Tuning a nanobody against a DUF1819 domain-containing protein

The target is a DUF1819 domain-containing protein from Gammaproteobacteria.

Target sequence: MNPAKQYLGDIIGGGIMLRESRLIAELLLSEPDVETWSQKIKNENMLQKTSVHSAKRFASTIKKRLEPMGKEFLADFIEADDIYATQLLLIAIMLNSPVVADFMKTELADAHRLCREKLDSHCWMEFYEQRSRVIPELTEYSESSIKKMGNNVIKVLADTQYLESGRSKILQTVFVQPETLAWVKKLEKPELIEALQIGR

Starting nanobody, numbered sequentially along the chain: EVQLVESGGGLVQPGRSLTLSCAASGFFFNISPMGWYRQAPGKQRELVAAIYNSNADYIDSVRGRFTISRDNAKNSIYLQMNSLRPEDTALYYCARIEYDYSGPSFIPYWGQGTQVTVSS

All structures here, and all verdicts on binding, are computed rather than measured.

1. What happens with histidine in place of the binder's Tyr101, a CDR3 residue that rests against the target's Pro98 and Glu191? The variant is far inferior by the score, so the starting design remains the baseline. The model cannot place it reliably on the target, leaving no contacts to read. Histidine's smaller, more polar ring may cover this surface poorly.

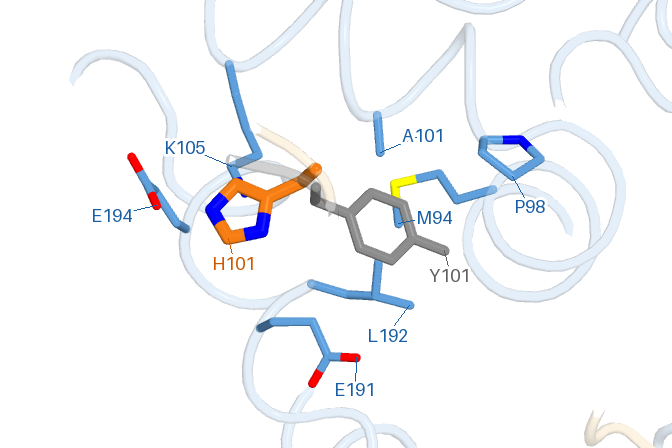
Histidine (orange) in place of Tyr101 (gray), overlaid on the starting pose, with target residues including Pro98 and Glu191 in blue. The close-ups each come from a single predicted structure, whose polar contacts are dashed; some don't hold up in repeat predictions, and the text doesn't count them.

2. How does leucine fare in place of Pro33, a CDR1 residue with no lasting target contact? It is expected to help, and it joins the baseline. Leu33 meets the target's Gln6, while the binder's Tyr52, Asn53 and Pro104 gain contacts with the target's Asn96, Pro68 and Arg131, respectively. Leucine probably spans a gap that proline's compact ring cannot.

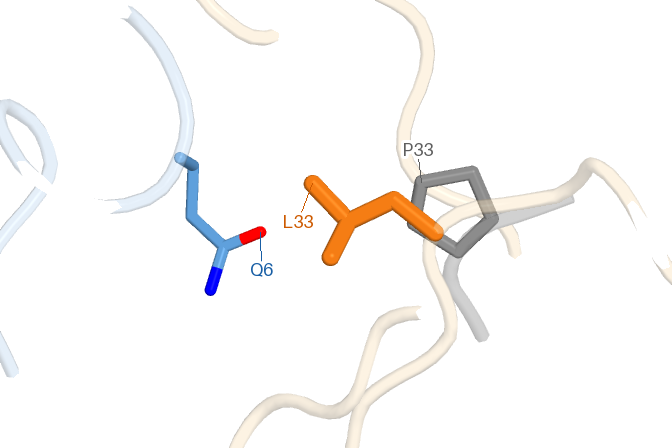
Leucine in place of Pro33, beside the target's Gln6.

3. What about valine in place of that same Leu33, which lies against the target's Gln6? The modelled interaction gets weaker, and leucine stays. Valine only grazes Gln6. The binder's Pro104 trades the target's Arg131 for Ile135, and its Tyr101 and Phe106 lose the target's Lys105 and Tyr7. Both side chains are hydrophobic, so leucine's extra reach seems to matter.

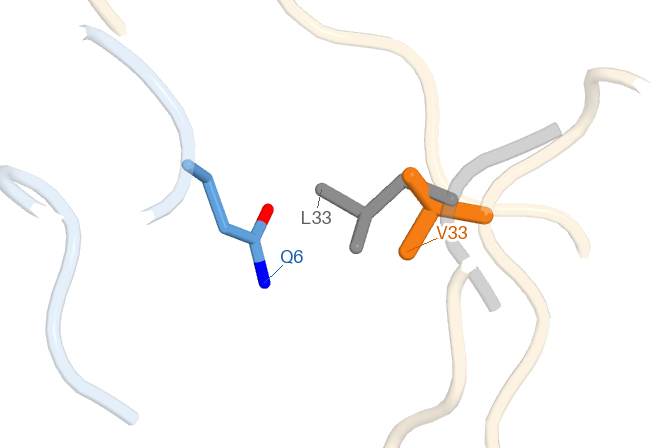
Valine in place of Leu33, beside the target's Gln6.

4. What does valine do in place of Phe28, a CDR1 residue leaning on the target's Leu187? This design is expected to be a much stronger binder and becomes the baseline. Val28 touches both Leu187 and neighboring Glu188. The binder's Tyr52 now meets the target's Pro68, and its Asn53 hydrogen-bonds to the target's Glu67. Shedding the bulky ring may let the loops settle more snugly.

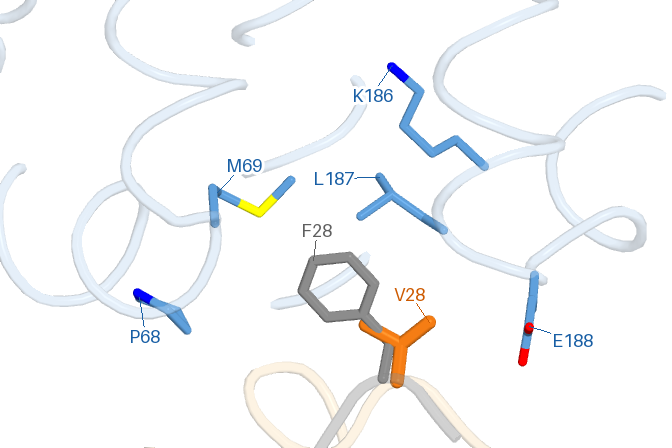
Valine in place of Phe28, near the target's Lys186, Leu187 and Glu188.

5. Does it matter if aspartate stands in place of Ile59, a CDR2 residue that just brushes the target's Met1? The score is essentially level, and the baseline keeps isoleucine. Aspartate makes the same glancing contact, which suggests the position is peripheral enough to accept a charge.

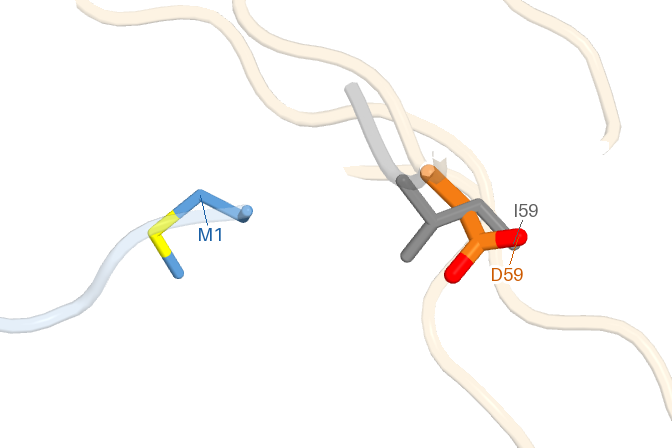
Aspartate in place of Ile59, near the target's Met1.

6. What comes of pairing alanine in place of Leu33 with arginine in place of CDR2's Tyr52? The old residues contact the target's Gln6 and Pro68, respectively. By the model, the variant is far less likely to bind, and both substitutions are dropped. Ala33 has no stable partner, although Arg52 hydrogen-bonds to the target backbone at Gln6, Leu95 and Asn96. The binder's Asn53 swaps its bond to the target's Glu67 for one to the Lys64 backbone, and its Tyr101 loses the target's Lys105. A cost from shortening residue 33 would fit round 3, but this round cannot separate the two substitutions.

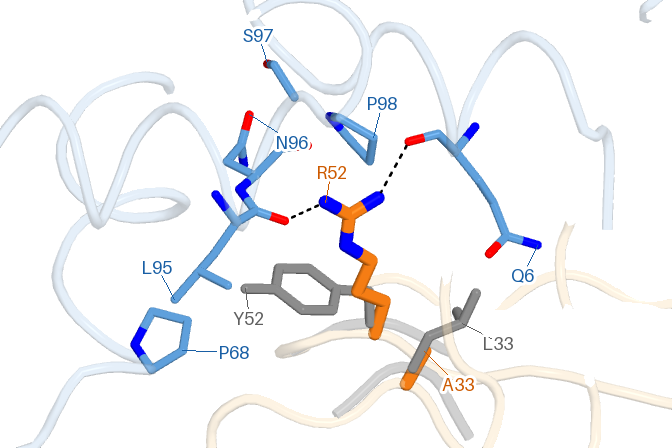
Alanine in place of Leu33 and arginine in place of Tyr52, near the target's Gln6, Pro68, Leu95 and Asn96.

7. How about asparagine in place of Ile31, together with aspartate in place of Glu98? In CDR1, Ile31 nestles among the target's Pro68, Met69, Leu95, Leu187 and Lys189. In CDR3, Glu98 forms a salt bridge with that lysine but sits near the target's similarly charged Glu191. The pair is expected to hurt badly, and the baseline stands. No dependable binding arrangement emerges. A polar amide may suit the greasy patch poorly, and a shorter acid may miss the lysine, but neither is tested alone.

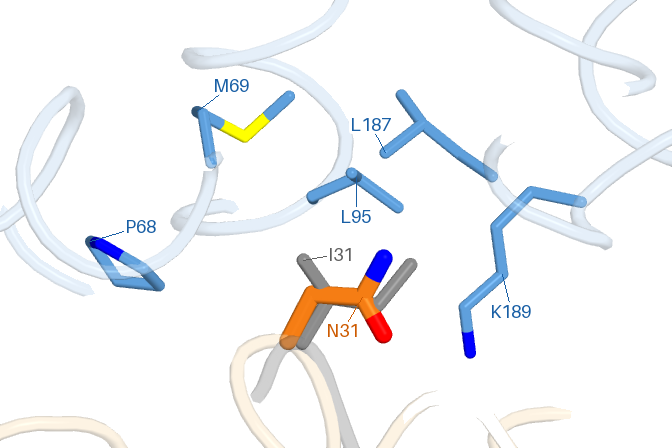
Asparagine in place of Ile31, with the target's Pro68, Met69, Leu95, Leu187 and Lys189.

8. What follows from arginine in place of Tyr101, whose ring now spans the target's Pro98, Ala101, Asp102, Lys105 and Glu191? The modelled interaction gets much weaker, so tyrosine stays. Of those partners, arginine keeps only Glu191. New contacts from the binder's Asn30 and Pro104 to the target's Pro68 and Tyr7 do not compensate. Taken with round 1, this suggests the site values a broad aromatic ring over a positive charge, despite its acidic residues.

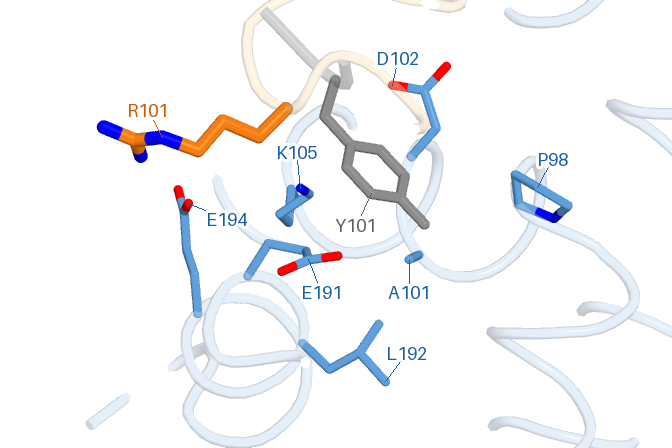
Arginine in place of Tyr101, near the target's Pro98, Asp102, Lys105 and Glu191.

9. What is the effect of threonine in place of Gly103, a CDR3 residue with no consistent target contact? The variant is superior by the score and is carried forward. Threonine finds no steady partner either, so contacts do not explain the gain. Because glycine is unusually flexible, replacing it might help hold the loop in a useful shape.

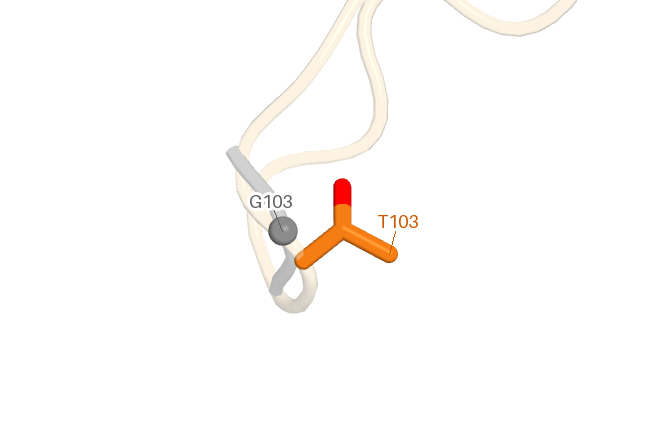
Threonine in place of Gly103, with no target residue close enough to show.

10. How does the binder respond to glycine in place of Asn53, plus phenylalanine in place of Tyr99? In CDR2, Asn53 hydrogen-bonds to the target's Glu67 and touches Pro68. In CDR3, Tyr99 lies against the target's Tyr7 and Pro98 and hydrogen-bonds to Asp102. The result is more likely to bind, by the model, and both substitutions enter the baseline. Both hydrogen bonds vanish and Gly53 merely skims Pro68, but Phe99 keeps the ring contacts. The binder's Asn30 gains a hydrogen bond to the target's Pro68 backbone, and its Tyr52 reaches the target's Leu95 and Asn96. A better fit nearby may outweigh the lost bonds, though neither substitution can be credited alone.

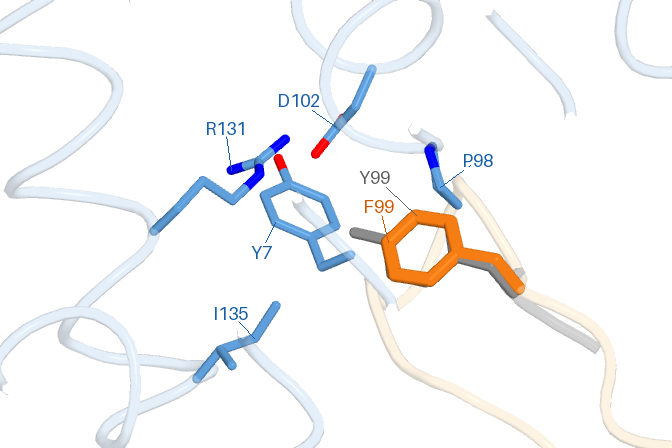
Phenylalanine in place of Tyr99, near the target's Tyr7, Pro98 and Asp102.

11. What changes with leucine in place of Phe27, a CDR1 residue that scarcely reaches the target's Glu188? Predicted binding holds about steady, and phenylalanine is retained. Leucine's contact with Glu188 is just as faint, so the ring probably adds little to the interface.

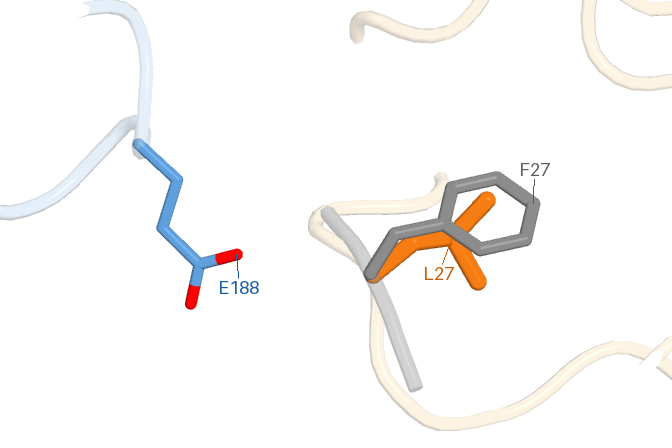
Leucine in place of Phe27, near the target's Glu188.

12. What does arginine do on its own in place of Tyr52, which now contacts the target's Pro68, Leu95 and Asn96? The two designs are comparable by the score, and the baseline keeps tyrosine. Arginine lies along Pro68 and Leu95 and hydrogen-bonds to the target's Lys64 backbone, apparently an even trade. This points toward Ala33 as the problem in round 6, although the baseline has changed since then.

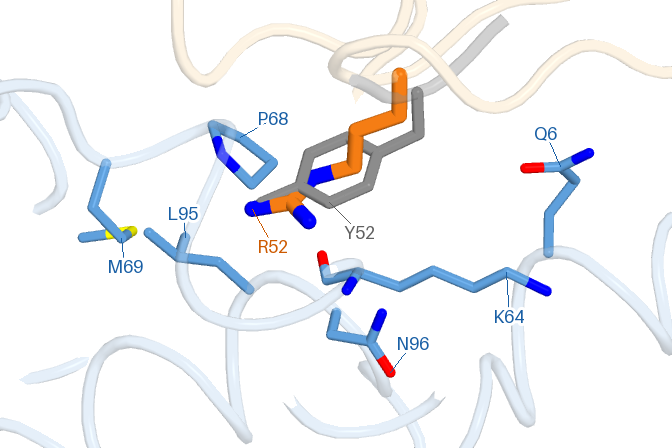
Arginine in place of Tyr52, near the target's Lys64, Pro68, Leu95 and Asn96.

13. How does tryptophan perform in place of Phe99, which sits against the target's Tyr7 and Pro98? It is expected neither to help nor to hurt, and is not adopted. The larger ring keeps both partners and adds the target's Ile135. There seems to be room to spare, with phenylalanine already supplying the useful packing.

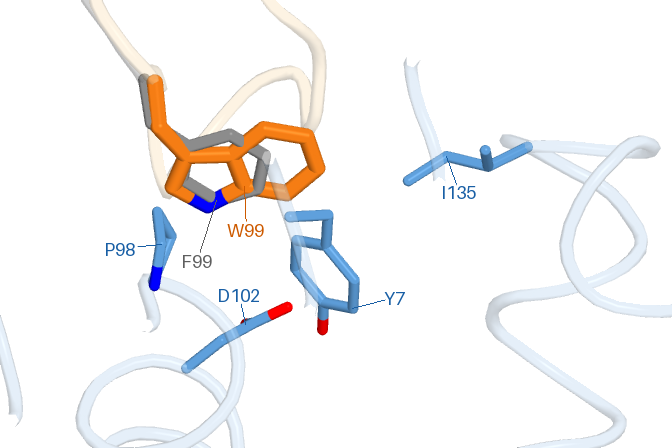
Tryptophan in place of Phe99, near the target's Tyr7, Pro98 and Ile135.

14. What if tyrosine goes in place of both Phe27 and Ile31? The first grazes the target's Glu188, while the second contacts its Met69, Leu95, Leu187 and Lys189. This variant is expected to be a weaker binder and is set aside. Tyr27 only brushes the target's Lys186 and Glu188, and Tyr31 loses Leu95 and Lys189. Elsewhere in the binder, Val28, Asn30 and Tyr52 lose contacts while Ser54 and Phe106 gain them. Since position 27 tolerates leucine, crowding at 31 is the likelier cause, though it is not isolated.

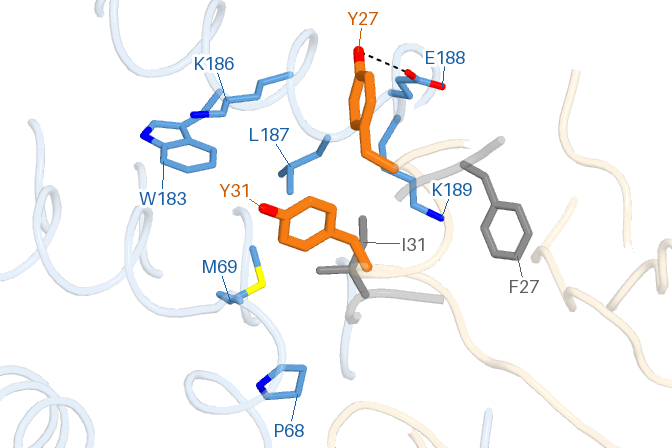
Tyrosines in place of Phe27 and Ile31, near the target's Met69, Leu187, Glu188 and Lys189.

15. What results from tyrosine in place of Phe106, a CDR3 residue touching the target's Pro3, Gln6 and Tyr7? The modelled interaction is about as strong as before, so the baseline is unchanged. Tyrosine preserves those contacts and adds hydrogen bonds to the backbone of Gln6 and Tyr7. These may only repay the cost of pulling its hydroxyl away from water.

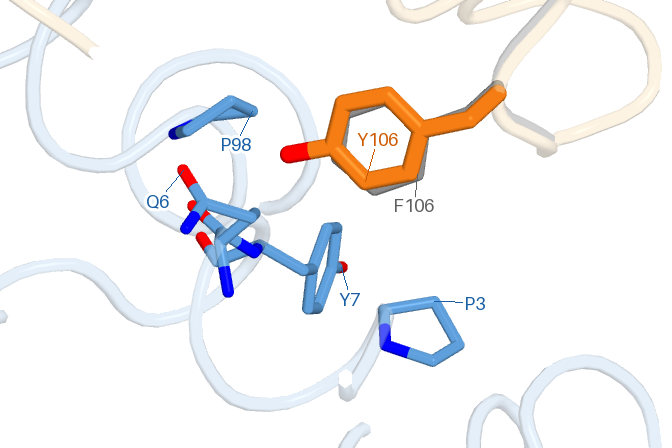
Tyrosine in place of Phe106, near the target's Pro3, Gln6 and Tyr7.

16. And what of tyrosine in place of Asn30, the CDR1 residue hydrogen-bonded to the target's Pro68 backbone? The score hardly moves, and asparagine stays. Tyrosine exchanges that bond for packing against the target's Met69 and Leu187. The binder's Ser54 gains a backbone hydrogen bond to the target's Glu67, but binder residues Ile31, Leu33 and Tyr52 give up contacts. Gains and losses plausibly cancel.

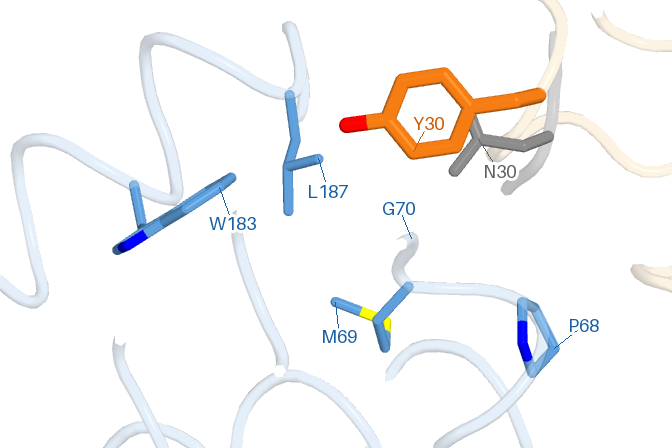
Tyrosine in place of Asn30, near the target's Pro68, Met69 and Leu187.

The best design in the series is the baseline from round 10, carrying Val28, Leu33, Gly53, Phe99 and Thr103. It is far superior to the start by the score, and its interface is predicted with confidence.

Final sequence: EVQLVESGGGLVQPGRSLTLSCAASGFVFNISLMGWYRQAPGKQRELVAAIYGSNADYIDSVRGRFTISRDNAKNSIYLQMNSLRPEDTALYYCARIEFDYSTPSFIPYWGQGTQVTVSS

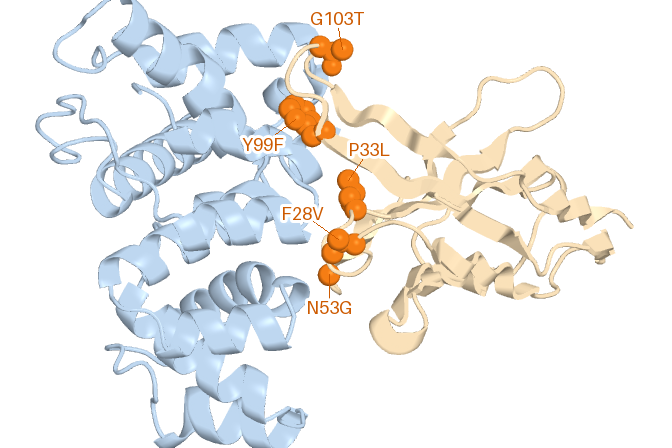
The final complex, with the target pale blue, the binder pale orange and side chains that differ from the start as orange spheres.

For this target, the predictions favor aliphatic side chains of well-matched size in CDR1: a compact Val28 against the target's Leu187 and Glu188, Ile31 in the patch around its Met69, Leu95 and Leu187, and a Leu33 long enough to reach its Gln6. In CDR3 they favor aromatic rings, above all Tyr101 across the target's Pro98, Lys105 and Glu191. Phe99 and Phe106 both meet the target's Tyr7 and accept tryptophan and tyrosine, respectively. Threonine is preferred to glycine at 103, next to Pro104, which contacts the target's Arg131 and Val134.

In CDR2, either tyrosine or arginine at 52 can cover the target's Pro68 and Leu95. The binder's Leu47, Ala50 and Ile59 gather around the target's Met1, and its Asp57 forms a salt bridge with the target's Lys5, though of these only position 59 is varied.

The predictions argue against histidine or arginine at binder position 101, phenylalanine at 28, short side chains at 33 and, less certainly, polar or bulky ones at 31. Extra hydrogen bonds alone bring no predicted gain here, so shape and fit appear to be the better guide.